# Varying a minibinder against a phage DNA packaging protein

The target is a phage DNA packaging protein.

Target sequence: MATYLSIDDGLMRALGYLDDADSATIARMTMVLAAAEHYVQGAIGESNTFYTSADVKELYTLACNSLAVTWFNAAGDTGDTSTAQQIIGQLRGSYSEVVANNDTTEDSQQA

Starting binder sequence: SMATKLLAELKKEIAADEEAKNMDTGDLAISVDEKKQTVTLTWDGDTFTLPLLRQENEEKTIADHTAIMVNGLALAVRAQEAAAN

Modelled complex:
């Protein structure tokens, strides 16, 4: 599963780090962010283009950073994921609409 | 066990990764907490605990967690090398 984000895309600032994280902390941030991307993409659907599209990228980034903050602070334990779940719900609707439009476009070419 | 399989796969992927391949893998340990649904990686005295993100089968679950761990370890090695300069 592909990853599209860097810890420099807002996660470091959200956790209160500027340029002072040591290598172990960088690894922790990177792993929780990658886990968040896998979680969100698993909840919505795989795509090579959806998560980097202009309409989606900022919400996707926010959902992933929200989960990563939660898991970084809770050491992988459960925490409040309500913000991410709301964004995932919205993006699932958008993803389903993109899939439906592609099917409609392909069918119309047969006519 | 999943922990044993995950550790073996992680060592294999570290050996293949350009950024991580030179790291010492003798200190790596993995444990899985089935009650909490977490996976923990230990490297050089540091611990990294993540949610266990189950996929449709064990093989895909292991592959996903391996990719997550290699990604983090490769960046940690790069950060250590940059700080040494």
């Amino acid at each position: 599963m592909a990853t599209y984000l860097s810890i420099d895309d807002g996660l470091m600032r959200a956790l209160g780090y500027l340029d002072d994280a040591d290598s172990a902390t960088i690894a922790r941030m990177t792993m929780v962010l990658a886990a968040a991307e896998h979680y969100v993409q698993g909840a919505i659907g795989e795509s090579n283009t959806f998560y980097t599209s202009a309409d989606v990228k900022e919400l996707y980034t926010l959902a992933c950073n929200s989960l990563a903050v939660t898991w970084f602070n809770a050491a992988g334990d459960t925490g409040d994921t309500s913000t991410a779940q709301q964004i995932i719900g919205q993006l699932r609707g958008s993803y389903s609409e993109v899939v439906a439009n592609n099917d409609t476009t392909e069918d119309s070419q047969q006519a | 066990s999943m922990a044993t399989k995950l550790l073996a796969e992680l060592k294999k992927e570290i050996a293949a990764d350009e950024e991580a391949k030179n790291m010492d893998t003798g200190d790596l340990a993995i444990s899985v907490d089935e009650k909490k649904q977490t996976v923990t990686l230990t490297w050089d005295g540091d611990t990294f605990t993540l949610p266990l993100l189950r996929q449709e089968n064990e093989e895909k679950t292991i592959a996903d967690h391996t990719a997550i761990m290699v990604n983090g370890l490769a960046l940690a090695v790069r950060a250590q090398e940059a700080a040494a300069n």

All structures and outcomes described here are computed predictions, and none has been checked by experiment.

## 1. D64->L and N71->A

With D64->L and N71->A in the binder's second helix, predicted binding is about the same as for the starting design, our first baseline. Leucine keeps the aspartate's contact with target H38 and also reaches target M1. The binder's N71 only grazes target T30 and A34, and alanine still brushes T30, so little changes there. Neither mutation is kept.

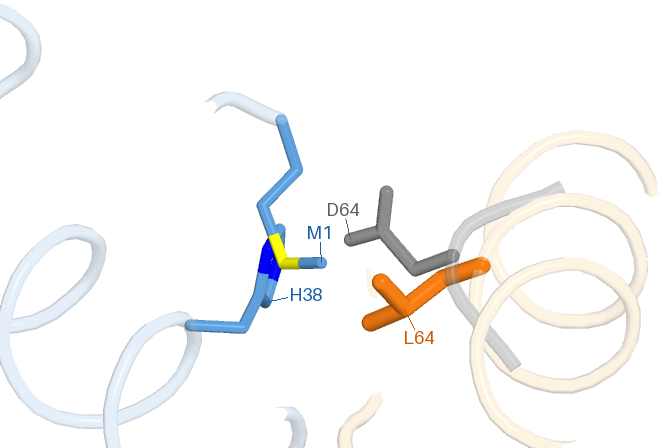
D64->L beside target M1 and H38, with the old side chain in gray, the new one in orange and target residues in blue. Throughout, dashed lines are the polar contacts of just the one model drawn; only those that persist from model to model count as bonds in the text.

## 2. F48->M and L53->T

Combining F48->M in the third strand with L53->T in a loop leaves predicted binding essentially unchanged. Methionine holds target R28 and M31, trading A24 and A27 for V32. The shorter threonine keeps target Y39 but loses A35. Elsewhere, binder W43 meets target M31 and binder K60 forms a salt bridge with target E46, so gains may offset losses. The baseline stays.

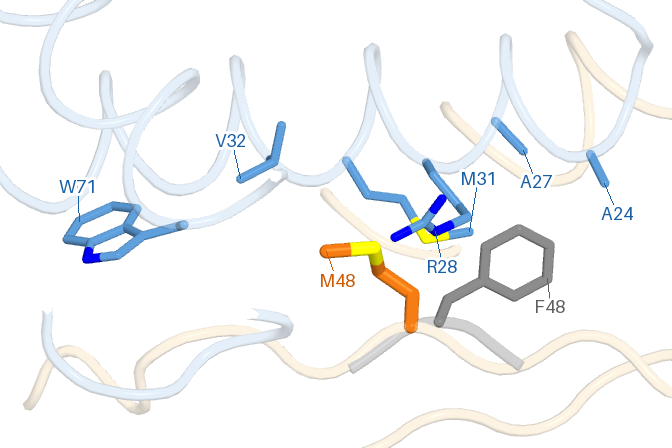
F48->M with target A24, A27, R28, M31, V32 and W71.

## 3. L50->K and L75->Y

The design carrying L50->K and L75->Y is a far poorer predicted binder and is set aside. In the baseline, binder L50 on the third strand rests against target M31 and V32, and binder L75 on the second helix against target T30. The variant cannot be placed reliably, so its contacts are unknown. Burying a lysine's charge against nonpolar residues could be costly, as could the tyrosine's bulk.

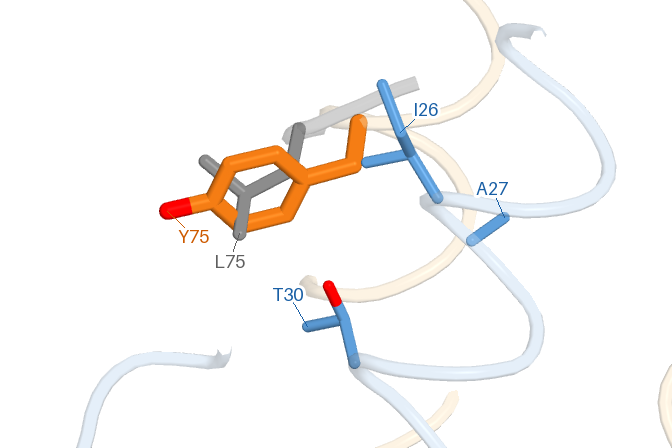
L75->Y, overlaid on the baseline pose, near target I26, A27 and T30.

## 4. D64->L and A76->Y

Pairing D64->L with A76->Y, both in the second helix, gives a better predicted binder. Binder position 64 touches target H38 before and after. Tyrosine lies against target S23 and A24, where alanine meets S23 and A27. Binder W43 gains target A24 and M31, and binder F48 gains V32, while binder L73 loses M31. A broad ring may cover these small target residues well, though neither mutation is tested alone. Both enter the baseline.

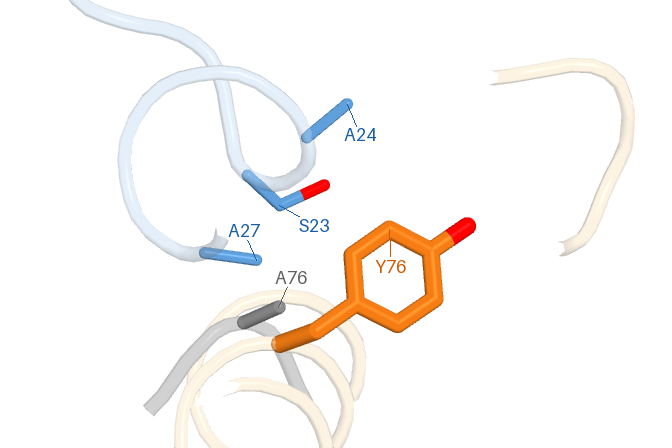
A76->Y with target S23, A24 and A27.

## 5. D46->Y and I68->E

Introducing D46->Y and I68->E is predicted to weaken binding greatly. The binder adopts a different pose: its third-strand residue 46 moves from target A24 to M1 and H38, and its second-helix residue 68 leaves target M31, A34, A35 and H38 for A27 and R28. Glutamate plausibly suits the isoleucine's largely nonpolar site badly, but the tyrosine may also drive the shift. The baseline is retained.

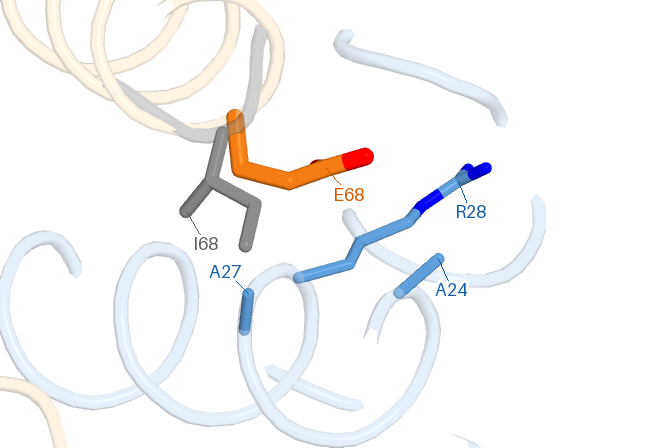
I68->E near target A24, A27 and R28, with the baseline binder overlaid on the new pose.

## 6. L50->F and N71->D

With L50->F and N71->D, the design underperforms in silico by a wide margin. In the baseline, binder L50 sits against target V32 and A35, while binder N71 has no consistent partner. No dependable structure emerges for the variant, so contacts cannot explain the drop, although phenylalanine may be too bulky for the leucine's space. Both mutations are dropped.

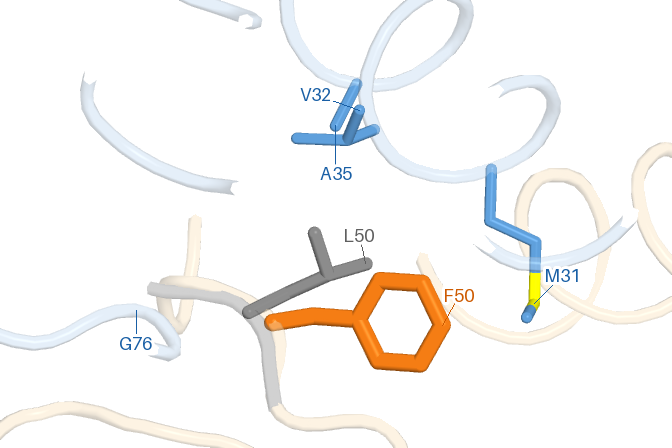
L50->F, overlaid on the baseline pose, near target M31, V32, A35 and G76.

## 7. F48->Y and Q80->E

Together, F48->Y and Q80->E are predicted to strengthen binding greatly. The ring at binder position 48 keeps target R28 and M31 but shifts from V32 and F72 to A24 and A27. In the second helix, glutamate adds hydrogen bonding to target S23, including a backbone bond, where the baseline glutamine simply touches it. Binder L73 regains target M31, as binder L41 and W43 lose it and W43 also leaves target A24.

A carboxylate is a good hydrogen-bond acceptor, and tyrosine's hydroxyl may favor a more exposed ring position. Either could account for the gain, and the pair forms the new baseline.

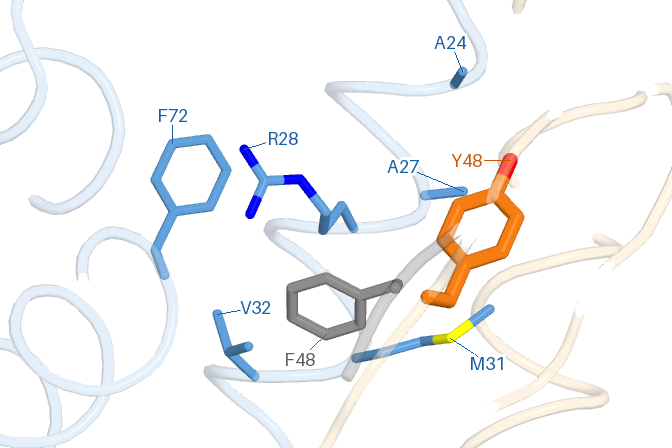
F48->Y with target A24, A27, R28, M31, V32 and F72.

## 8. N71->E and A74->V

The design with N71->E and A74->V in the second helix outperforms the baseline in silico. Asparagine only skims target T30, whereas the longer glutamate settles against it and hydrogen bonds to target T3. Binder position 74 makes no lasting target contact as either alanine or valine. Extra reach at 71 is a plausible explanation, but an indirect effect of valine cannot be excluded. Both are carried forward.

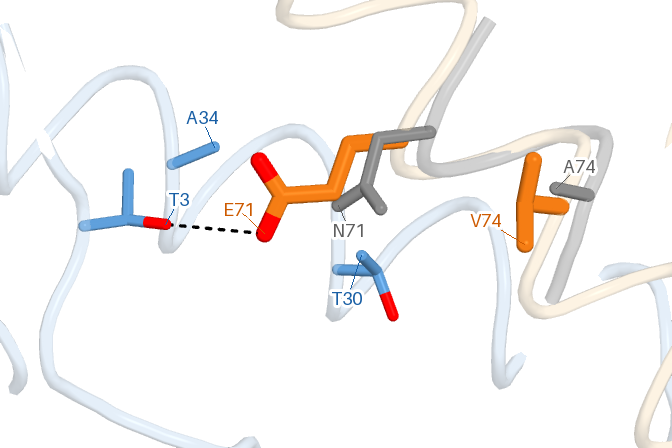
N71->E and A74->V with target T3, T30 and A34.

## 9. L50->F and P51->V

Making L50->F and P51->V side by side in the third strand yields a much poorer predicted binder. Phenylalanine keeps target M31 but loses V32, while valine touches target W71 as proline does. Binder L41 gains target M31, and binder D46 loses target A24. The ring may fit badly, or removing proline may loosen the backbone. The baseline stands.

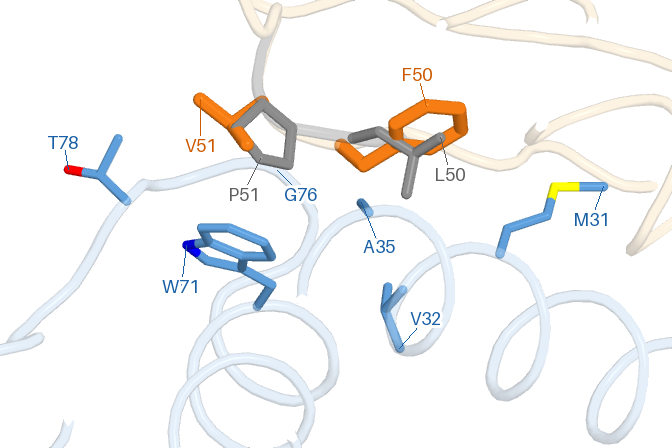
L50->F and P51->V with target M31, V32, A35, W71, G76 and T78.

## 10. S31->T and Y76->F

With S31->T and Y76->F, the design performs on a par with the baseline in silico. Binder position 31, in the first strand, has no regular target contact in either form. Phenylalanine covers target S23, A24 and A27 just as tyrosine does, suggesting that the hydroxyl matters little here. Neither mutation is adopted.

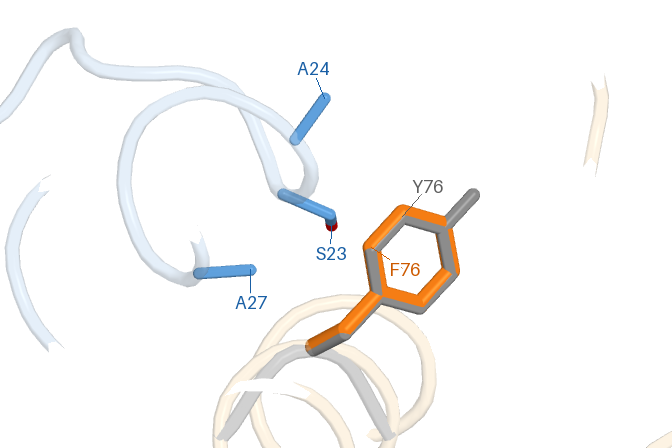
Y76->F with target S23, A24 and A27.

## 11. T49->N and Y76->S

The mutations T49->N and Y76->S are predicted to weaken binding sharply. Asparagine preserves the third strand's contact with target A75. Serine touches target S23 and hydrogen bonds to its backbone, but gives up target A24 and A27, and binder E80 loses its backbone hydrogen bond with S23. The new polar contact probably cannot replace the ring's coverage, though T49->N may share the cost. The baseline is unchanged.

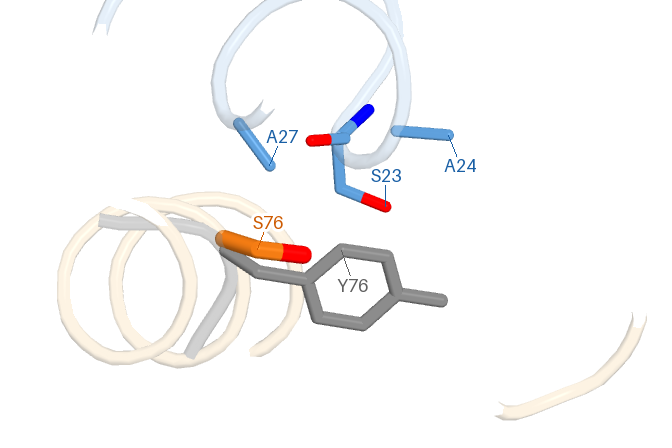
Y76->S with target S23, A24 and A27.

## 12. L53->Y and E71->T

A design bearing L53->Y and E71->T strongly underperforms in silico and is not kept. In the baseline, binder L53 touches target A35, and binder E71 engages target T3 and T30. The variant's placement is too uncertain to read contacts from. Tyrosine might crowd the loop's site, and threonine might be too short to reach target T3.

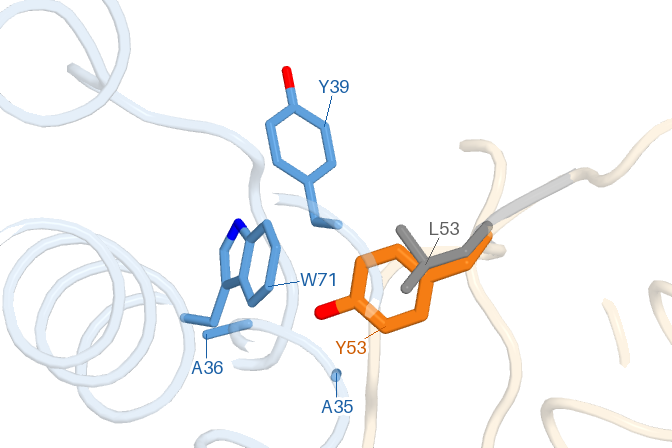
L53->Y, overlaid on the baseline pose, near target A35, A36, Y39 and W71.

## 13. N57->S and Y76->L

Combining N57->S with Y76->L gives a poorer predicted binder. Binder loop position 57 has no persistent target contact before or after. Leucine retains target S23 and A27 but misses A24. Binder D46, Y48 and L73 also lose target A24, A27 and M31, respectively. This suggests that a flat ring at 76 supports the surrounding interface better than a branched chain. The baseline holds.

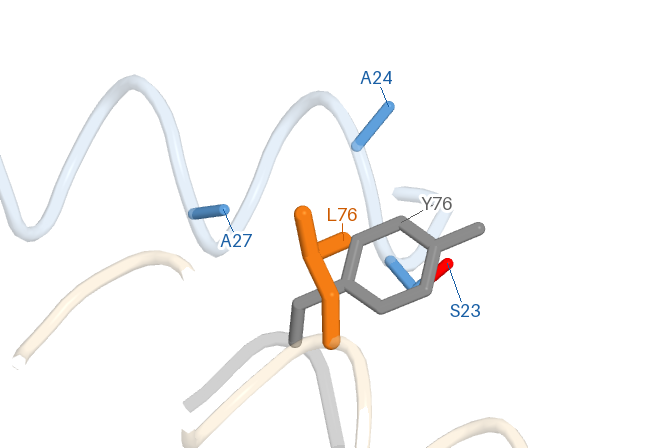
Y76->L with target S23, A24 and A27.

## 14. Y48->R and I68->M

With Y48->R and I68->M, predicted binding is far weaker. Binder Y48 normally lies along target A27, R28 and M31, and binder I68 against target M31, A34, A35 and H38. The variant has no trustworthy bound arrangement. Arginine could be repelled by target R28, and flexible methionine could fit less snugly than isoleucine. Neither is carried forward.

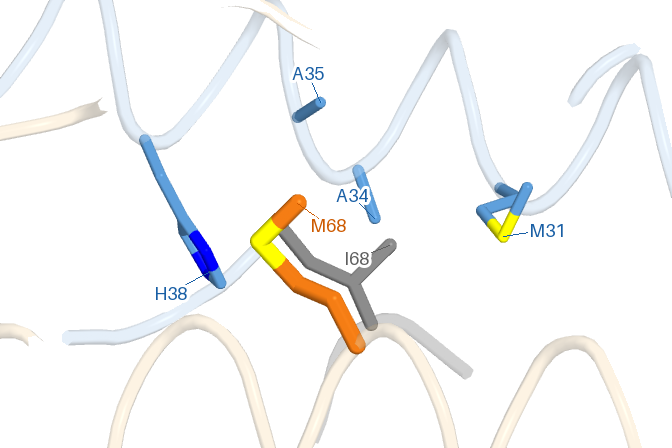
I68->M with target M31, A34, A35 and H38.

## 15. L50->M and E71->K

The design with L50->M and E71->K is a comparable predicted binder, so the baseline remains. Methionine keeps target M31 and loses V32. Lysine, like glutamate, hydrogen bonds to target T3 and leans on T30. Since reversing the charge is tolerated, length and hydrogen bonding appear more relevant than charge at binder position 71.

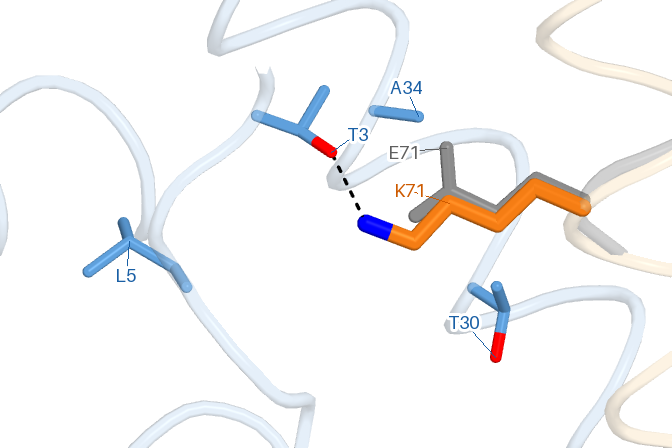
E71->K with target T3, L5, T30 and A34.

## 16. I68->V and L73->F

Introducing I68->V and L73->F in the second helix produces a far poorer predicted binder. Valine, one carbon smaller, keeps target M31, A34 and A35 but no longer reaches H38. Phenylalanine maintains the leucine's contact with target M31, and binder L75 gains target I26. These modest changes do not clearly explain so large a drop; a gap at 68 or crowding at 73 could contribute. Both mutations are discarded.

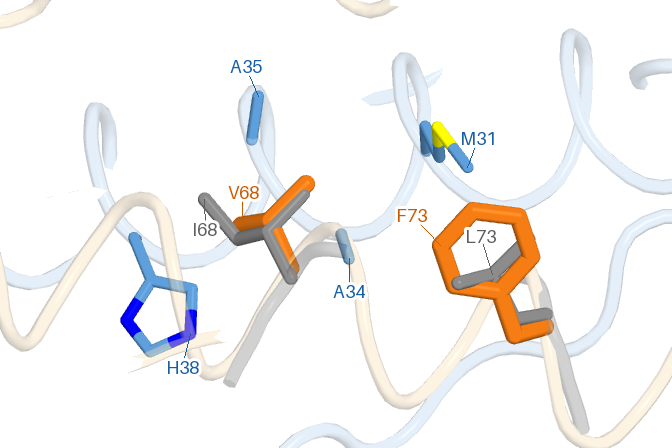
I68->V and L73->F with target M31, A34, A35 and H38.

## What the predictions favor

Design 8 is the best overall and a far better predicted binder than the start. It carries F48->Y, D64->L, N71->E, A74->V, A76->Y and Q80->E.

Final binder sequence: SMATKLLAELKKEIAADEEAKNMDTGDLAISVDEKKQTVTLTWDGDTYTLPLLRQENEEKTIALHTAIMVEGLVLYVRAEEAAAN

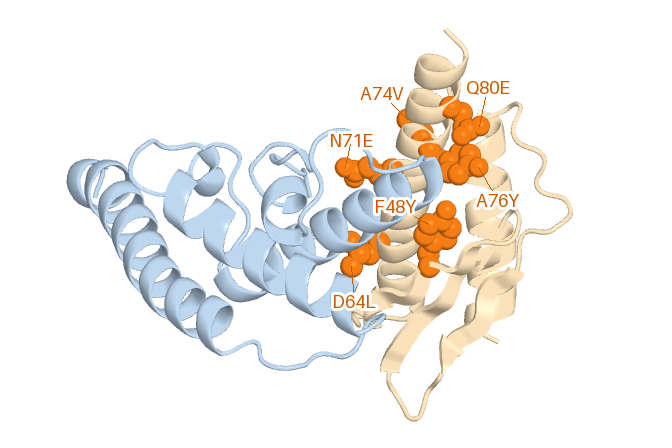
The whole final complex, with the target in pale blue, the binder in pale orange and side chains that differ from the start as orange spheres.

The modelled interface rests mainly on the binder's third strand and second helix, which cover the target's helical surface from S23 to H38. Because the mutations come in pairs, preferences at single positions are inferences.

Around target M31, the predictions favor closely fitted, largely nonpolar binder side chains: isoleucine at 68, leucine at 73, leucine or methionine at 50, and tyrosine at 48. Binder P51, L53 and L64 extend this surface to target W71, A35 and H38. Over target S23, A24 and A27, they favor an aromatic ring at binder position 76, either tyrosine or phenylalanine. Long polar side chains suit the hydrogen-bonding sites, with glutamate at binder position 80 for target S23, and glutamate or lysine at 71 for target T3.

The designs that fare worse in silico suggest what to avoid in the binder: charges at 48, 50 or 68, even conservative replacements of I68, aromatic bulk at 50, 53 or 73, and loss of the ring at 76.